Researcher: The starting design is a 63-residue minibinder, posed against a STAS domain-containing protein from Pseudomonadota. Both sequences are numbered from their first residue.
Target: MVSTEEVGDIFVLRVDAVRLDSAVGTIIRNAVVSKLDSTRKFALDIGAVKLVDSGGLGSLVALLKNITNHQGRLALVGMNKSVRMMFELSRMDRQFSLLEDMPKAVAFLQQA
Starting design: SREEIKRKYRTNPKFREFVKLMKENGLPPPNIYIVLYYVLKDYPEEGLDEALEEKIEFAKERQ

Predicted structure:
Amino acid sequence: MVSTEEVGDIFVLRVDAVRLDSAVGTIIRNAVVSKLDSTRKFALDIGAVKLVDSGGLGSLVALLKNITNHQGRLALVGMNKSVRMMFELSRMDRQFSLLEDMPKAVAFLQQA
Amino acid sequence: SREEIKRKYRTNPKFREFVKLMKENGLPPPNIYIVLYYVLKDYPEEGLDEALEEKIEFAKERQ
């Protein structure tokens, strides 16, 4: 469902689900919480996700808040066209950093 | 709320146009709901038509 790896000082999560809902959101949160004391750079690859429902969106907002409260940064990676349009029309793109691919997400996260 | 979304859909032609445009762009119903929820949170009454016009133009540019 969610795989994780460390790339340098960046904790990378990859969502292996078509629908990002509250259940998937809980899995993401649990993985991130375990790293908040040791890691400040998080990349969440949602390129496989075709649908983020209201529960999933709420989970992502809460995740961003938690990471930010621990002086961390979050990049969302690989968002498809439909999900990206939903973010843009709802102004969620103003809160999240949306990067096309992992190399761009890494470059973004390594800025001072 | 869901009830506010239903009411605006019944009573506001620009709101209906926006929903139609989102469907044409392939947004599934749960995502359409999210967009409408946040639009009405920001513009429950005043400024709604202007906000809808702006978003309609944005979505048309993506086609």
């Amino acid at each position: 469902m969610v795989s994780t790896e460390e790339v340098g000082d960046i904790f990378v999560l990859r969502v292996d689900a078509v629908r990002l809902d509250s259940a998937v959101g809980t899995i993401i949160r649990n993985a991130v919480v375990s790293k908040l004391d040791s890691t400040r750079k998080f990349a969440l690859d949602i390129g496989a996700v075709k649908l983020v429902d209201s529960g999933g969106l709420g989970s992502l907002v809460a995740l961003l808040k938690n990471i930010t409260n621990h002086q961390g940064r979050l990049a969302l990676v690989g968002m498809n066209k439909s999900v990206r349009m939903m973010f843009e029309l709802s102004r969620m793109d103003r809160q999240f950093s949306l990067l096309e691919d992992m190399p761009k997400a890494v470059a973004f996260l390594q800025q001072a | 709320s869901r009830e506010e979304i239903k009411r605006k859909y019944r009573t506001n032609p620009k709101f209906r146009e926006f929903v139609k445009l989102m469907k044409e762009n392939g947004l599934p119903p749960p995502n359409i709901y999210i967009v409408l929820y946040y639009v009405l949170k920001d513009y429950p009454e005043e400024g709604l038509d202007e906000a809808l016009e702006e978003k309609i133009e944005f979505a048309k540019e993506r086609q």
How does it sit?

Modeller: Mostly through its helix 3. There Ile34 lies among the target's Asp53, Ser54, Leu57 and Met86, Val35 touches Met86 and Leu89, and Tyr38 reaches Ser90 and Met92. Before that helix, Leu27 meets the target's Met85 and Met86, and Pro28 meets Leu51. Helix 2 adds Phe18 and Met22 against Leu89. Helix 4 adds Phe58 beside Glu88 and Leu89, Lys55 hydrogen-bonded to the backbone of Leu89, and Arg62 in a salt bridge with Glu88. All structures and binding effects discussed here are computed, not measured, so whether any design really binds is unknown.

Researcher: Step 1 edits Tyr38 to Phe, in helix 3, and Tyr43 to Trp, in the loop after it. What happens?

Modeller: Predicted binding is improved, and both edits enter the working design. Phe38 keeps the target's Ser90 and Met92 and adds Leu57. Trp43 trades the tyrosine's hydrogen bond to the target's Arg91 for contact with that residue's side chain. Losing a hydroxyl probably suits position 38, beside greasy Leu57 and Met92, though the pair is tested together.

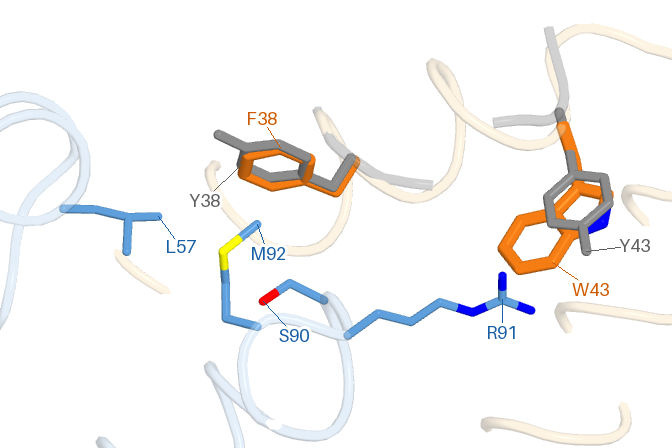
Tyr38 to Phe and Tyr43 to Trp, old side chains gray and new ones orange, with the target's Leu57, Ser90, Arg91 and Met92 in blue. Only one of the repeated predictions is pictured each time, with dashes for its possible hydrogen bonds; the discussion ignores those that don't recur across predictions.

Researcher: Step 2 edits Phe38 to Tyr and, in helix 4, Lys55 to Arg.

Modeller: The modelled interface deteriorates, so the working design stays as it is. Tyr38 touches the same target residues as Phe38. Arg55 keeps its hydrogen bond to the backbone of Leu89 and also meets Arg91, a like charge. The binder's Glu54 gains a salt bridge with Arg91, while Trp43 loses its contact there. The contacts don't settle the cause; the returning hydroxyl near Leu57 and Met92 is one plausible cost.

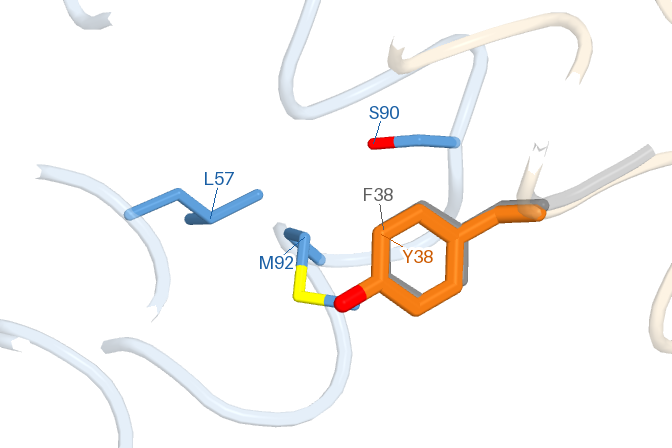
Phe38 to Tyr beside the target's Leu57, Ser90 and Met92.

Researcher: Step 3 edits Pro28 to Ala, in the loop before helix 3, and Val35 to Ile, within that helix.

Modeller: Predicted affinity decreases, and neither edit is kept. Ala28 has only a marginal contact with the target's Leu51, where Pro28 rested firmly. Ile35 still touches Met86 and Leu89. The smaller alanine probably covers too little of Leu51, but the larger Ile35 may also contribute.

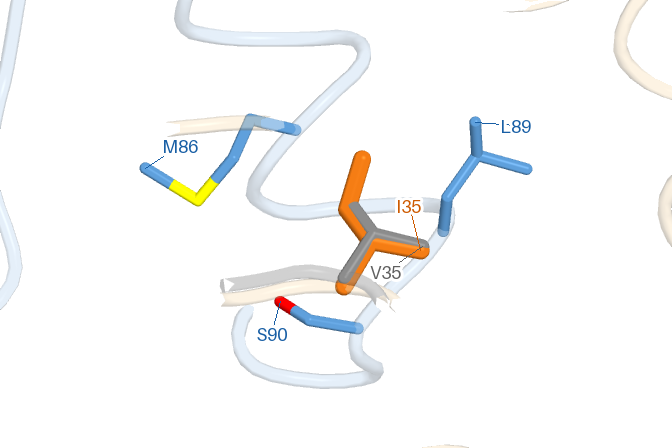
Val35 to Ile near the target's Met86, Leu89 and Ser90.

Researcher: Step 4 edits Leu27 to Gln, in the same loop, and Ile34 to Leu, in helix 3.

Modeller: The predicted effect is strongly negative; the working design is unchanged. Gln27 leaves the target's Met85 and Met86 and instead touches Ser82, hydrogen-bonding to its side chain and backbone. Leu34 keeps all four of Ile34's contacts. A polar side chain is likely a poor trade for greasy contact with two methionines, though Leu34 can't be cleared.

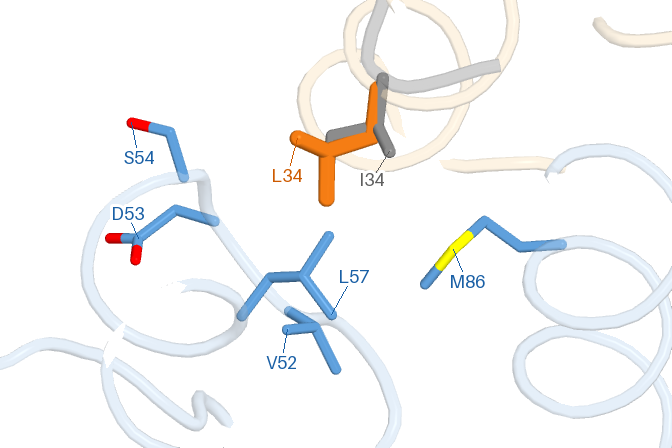
Ile34 to Leu among the target's Val52, Asp53, Ser54, Leu57 and Met86.

Researcher: Step 5 edits Ile34 to Leu, this time with Asp42 to Ser at the end of helix 3.

Modeller: This pair is computed to be highly unfavorable, and it is dropped. Leu34 holds the target's Asp53, Ser54 and Met86 but loses Leu57. Asp42 was only marginally in contact with Arg91, and Ser42 has no lasting contact. Elsewhere, Pro28 comes off Leu51 and Lys55 off Leu89, although Glu54 gains a salt bridge with Arg91. Leucine branches differently from isoleucine, so it may fill this spot less well.

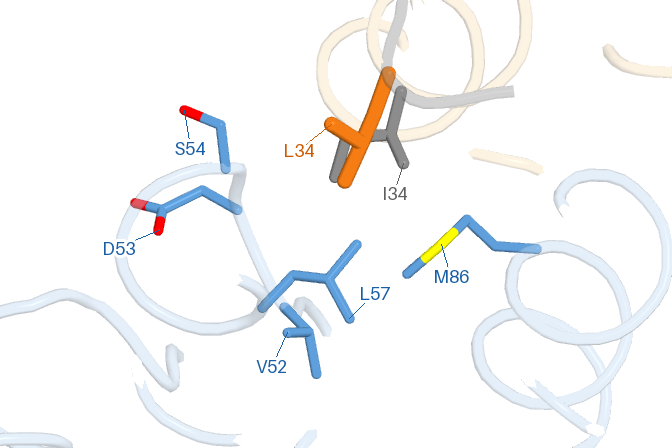
Ile34 to Leu, from the pair with Asp42 to Ser, near the target's Val52, Asp53, Ser54, Leu57 and Met86.

Researcher: Step 6 edits Phe18 to Val, in helix 2, and Phe58 to Asn, in helix 4.

Modeller: Predicted binding is sharply reduced, and the working design stands. The model finds no reliable placement for this variant, so there are no new contacts to compare. Before the edits, both phenylalanines touched the target's Leu89, and Phe58 also touched Glu88. Asn58 is smaller and polar, probably a weak substitute for an aromatic ring against Leu89, but the two edits aren't separated.

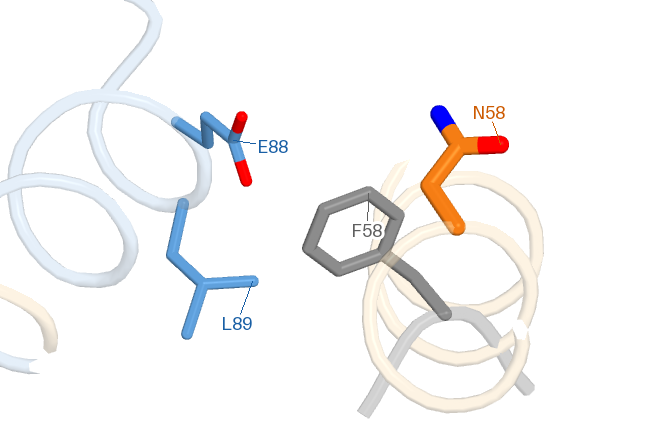
Phe58 to Asn beside the target's Glu88 and Leu89.

Researcher: Step 7 edits Phe18 to Tyr and Met22 to Leu, both in helix 2.

Modeller: Predicted affinity decreases by a wide margin, so neither edit is carried forward. Again the variant has no dependable pose. Both original side chains rest on the target's Leu89. These are modest changes in size and shape, and the contacts don't explain so large a loss or show which edit causes it.

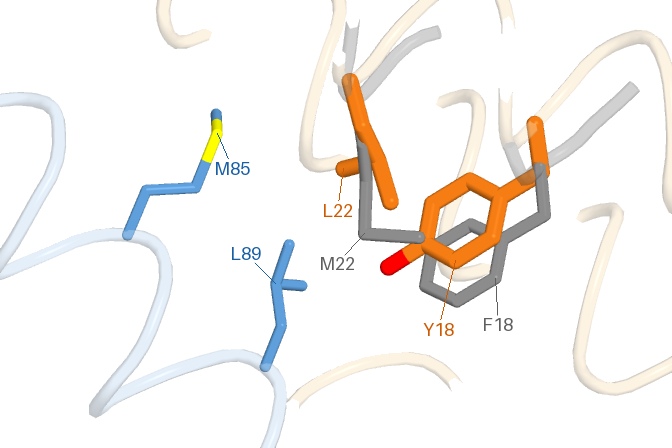
Met22 to Leu and Phe18 to Tyr near the target's Met85 and Leu89.

Researcher: Step 8 edits Asn31 to Gln, in helix 3, and Lys55 to Arg, in helix 4.

Modeller: The modelled interface improves, and both edits join the working design. Asn31 touched only the target's Met86; Gln31 touches Leu51, Val83 and Met86, and its side chain hydrogen-bonds to the backbone of Val52. Arg55 keeps the bond to the backbone of Leu89 and adds contact with Arg91, despite the like charge. Glu54 gains a salt bridge with Arg91, Leu27 gains Ser82, and Trp43 loses Arg91. Glutamine's extra length plausibly helps, but Arg55 shares any credit.

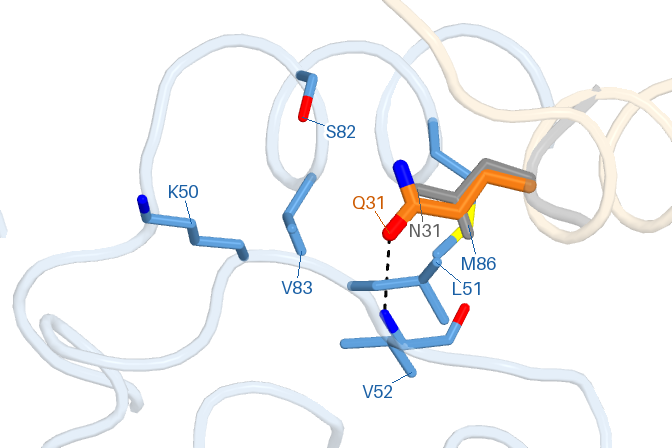
Asn31 to Gln among the target's Lys50, Leu51, Val52, Ser82, Val83 and Met86.

Researcher: Step 9 edits Phe38 to Tyr, now with Gly47 to Glu at helix 4.

Modeller: It is computed to be very unfavorable, and the working design keeps Phe38 and Gly47. Tyr38 retains the target's Leu57 and Met92 but loses Ser90. Position 47 has no lasting contact before or after. Val35 and Trp43 pick up Ser90, and Trp43 regains Arg91, yet Leu27 loses Met86 and both Pro28 and Pro30 lose Leu51. The added hydroxyl may again sit poorly among greasy neighbors, though Glu47 could contribute.

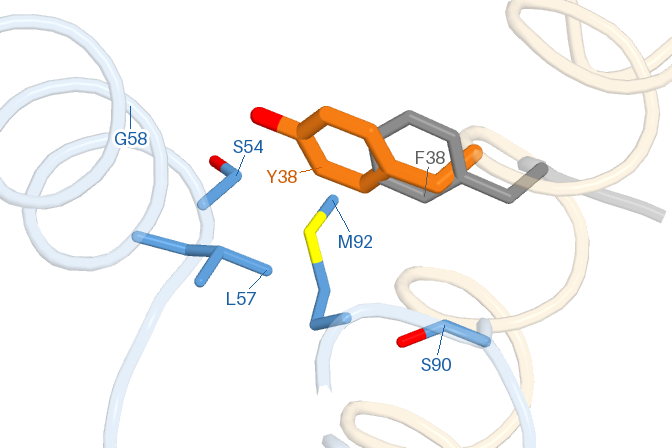
Phe38 to Tyr near the target's Ser54, Leu57, Gly58, Ser90 and Met92.

Researcher: Step 10 edits Asn25 to Leu, in helix 2, and Arg55 to Asp, in helix 4.

Modeller: The predicted effect is strongly negative, and both edits are set aside. No trustworthy pose emerges. In the working design, Asn25 touches the target's Met85, while Arg55 holds the backbone of Leu89 and lies along Arg91. Aspartate would bring an opposite charge near Arg91, but it is much shorter than arginine and probably can't replace its reach.

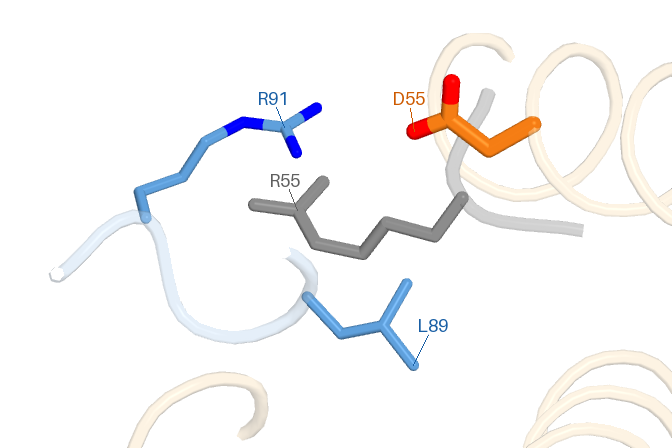
Arg55 to Asp, the variant laid onto the earlier design's pose, with the target's Leu89 and Arg91.

Researcher: Step 11 edits Pro30 to Arg, at the start of helix 3, and Arg55 to Pro, in helix 4.

Modeller: Predicted binding is greatly reduced, and the working design is unchanged. The model can't place this variant reliably either. Pro30 had been resting on the target's Leu51, and Arg55 on Leu89 and Arg91. Proline tends to disrupt a helix, a likely problem at position 55, though Arg30 remains a possible contributor.

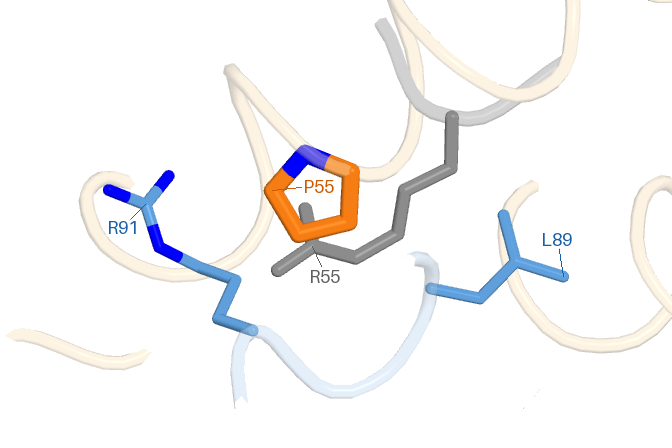
Arg55 to Pro beside the target's Leu89 and Arg91.

Researcher: Step 12 edits Trp43 to Asn, in the loop after helix 3, and Arg62 to Gln, near the end of helix 4.

Modeller: Predicted affinity increases, and the working design takes both edits. Position 43 has no lasting contact with either side chain. Arg62 had a salt bridge with the target's Glu88 but lay close to Arg84, a like charge. Gln62 gives up that salt bridge, touches Met85, and hydrogen-bonds to Lys81 through its own backbone. Relief from the repulsion near Arg84 may outweigh the lost salt bridge, but Asn43 isn't ruled out as a help.

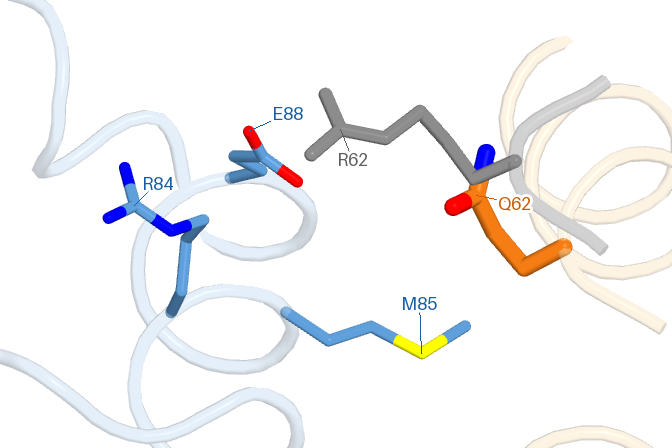
Arg62 to Gln near the target's Arg84, Met85 and Glu88.

Researcher: Step 13 edits Phe18 to Leu and Asn25 to Leu, both in helix 2.

Modeller: Predicted binding is essentially unchanged, so the working design stays put. Leu18 loses the lasting contact with the target's Leu89, while Leu25 keeps Met85. A greasier partner for Met85 might offset the loss at position 18, or neither edit may matter much.

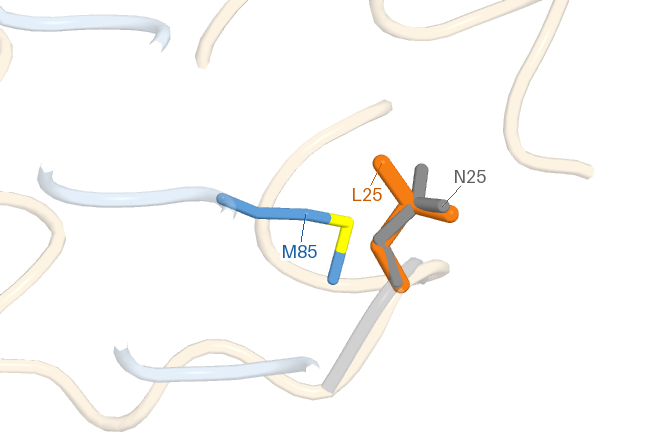
Asn25 to Leu beside the target's Met85.

Researcher: Step 14 edits Pro30 to Ser and Gln31 to Met, side by side in helix 3.

Modeller: The predicted effect is close to neutral, and neither edit is adopted. Ser30 loses the target's Leu51, keeps Asp53, and hydrogen-bonds through its side chain to the backbone of Val52. Met31 gives up Gln31's bond to that same backbone but keeps Leu51, Val83 and Met86 and adds Val52 and Ser82. Ile34 also gains Val52. Polar and greasy contacts appear to trade off about evenly.

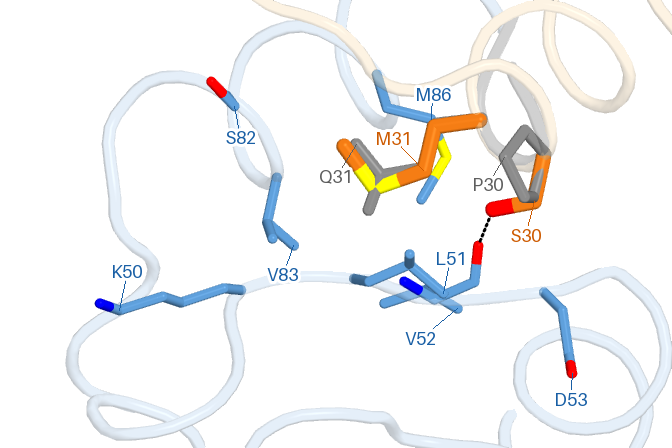
Gln31 to Met and Pro30 to Ser among the target's Lys50, Leu51, Val52, Asp53, Ser82, Val83 and Met86.

Researcher: Step 15 edits Pro30 to Val, in helix 3, and Arg55 to Tyr, in helix 4.

Modeller: The modelled interface deteriorates badly, and the working design keeps Pro30 and Arg55. There is no dependable pose to inspect. At stake were Pro30's contacts with the target's Leu51 and Asp53, and Arg55's with Leu89 and Arg91. Tyrosine lacks arginine's positive charge and flexible chain, which may be the main cost, though Val30 is tested alongside it.

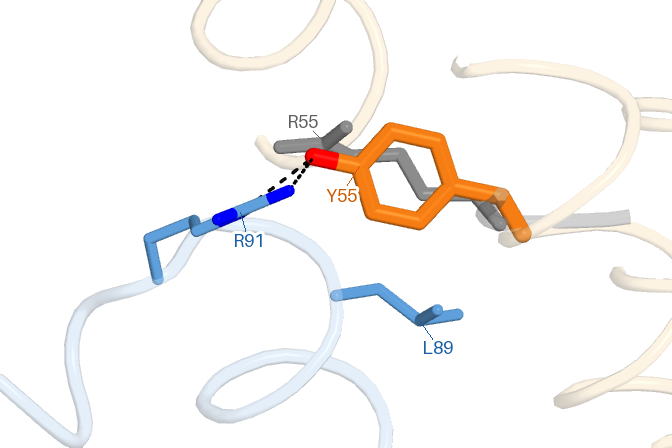
Arg55 to Tyr near the target's Leu89 and Arg91.

Researcher: Step 16 edits Phe18 to Gly, in helix 2, and Val35 to Leu, in helix 3.

Modeller: It is computed to be highly unfavorable, and both edits are left out. The variant gets no reliable placement. Phe18 touched the target's Leu89, and Val35 touched Leu89 and Met86. Glycine removes the side chain and tends to loosen a helix, a plausible cause, but the bulkier Leu35 could be as much to blame.

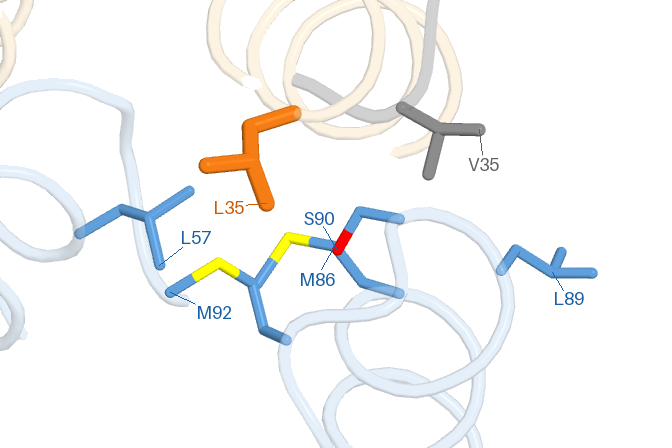
Val35 to Leu near the target's Leu57, Met86, Leu89, Ser90 and Met92.

Researcher: Step 17 edits Ile34 to His, in helix 3, and Phe58 to Trp, in helix 4.

Modeller: Predicted affinity decreases sharply, and the working design is kept. His34 hydrogen-bonds to the backbone of the target's Ser54 and keeps Asp53, Ser54 and Met86, but loses Leu57. Trp58 retains Met85, Glu88 and Leu89. Elsewhere, Gln31 loses Val83, and Gln62 loses both Lys81 and Met85. Polar histidine is probably a poor match for a largely greasy spot.

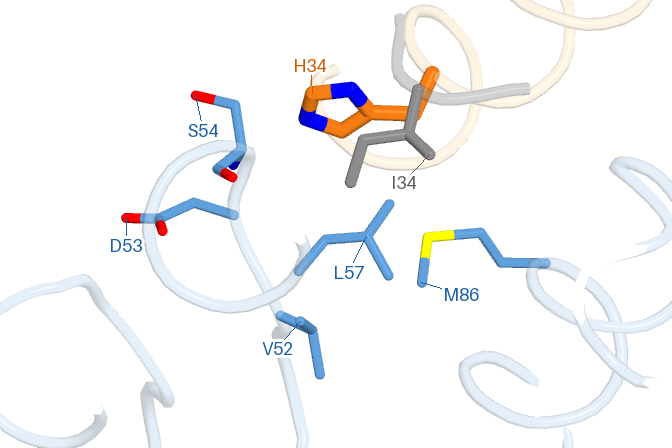
Ile34 to His among the target's Val52, Asp53, Ser54, Leu57 and Met86.

Researcher: Which design stands at the end?

Modeller: The one from step 12, predicted to bind far better than the start, with a confidently modelled interface. It carries Asn31 to Gln, Tyr38 to Phe, Tyr43 to Asn, Lys55 to Arg and Arg62 to Gln.
Final design: SREEIKRKYRTNPKFREFVKLMKENGLPPPQIYIVLYFVLKDNPEEGLDEALEERIEFAKEQQ

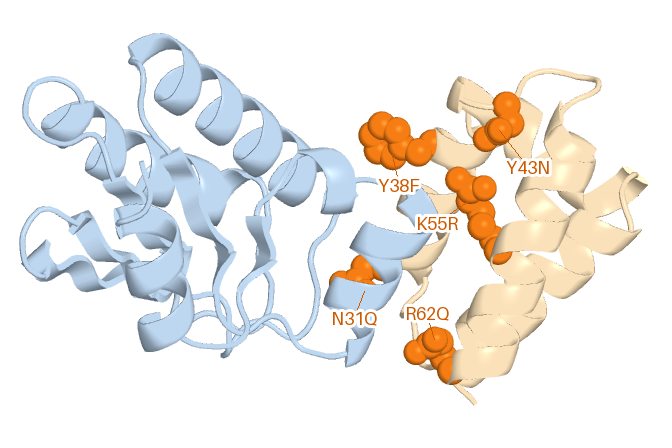
The whole final complex, target pale blue and binder pale orange, with the side chains that differ from the start as orange spheres.

Researcher: So what does this target want from a binder?

Modeller: The predictions favor a greasy helix 3 laid against the target's Leu57, Met86, Leu89 and Met92. Keep Ile34: leucine and histidine both accompany large predicted losses. Keep Val35, since isoleucine and leucine each appear in losing pairs, and prefer Phe38 to tyrosine. Position 31 wants length: glutamine serves well, and methionine looks comparable alongside Ser30.

Leu27 and Pro28 are best left to cover Met85, Met86 and Leu51. In helix 4, position 55 favors a long, positively charged side chain that reaches the backbone of Leu89; aspartate, proline and tyrosine all sit in failing pairs. Phe58 is worth keeping, and at position 62 a neutral glutamine avoids crowding Arg84 with another positive charge.

Helix 2 is less clear. Leucine at 18 and 25 together is tolerated, but valine, tyrosine and glycine at 18 all occur in pairs that fail. Avoid polar swaps in the greasy center and proline within helix 4. Because every step changes two residues, these remain leanings about positions, not proof for single edits.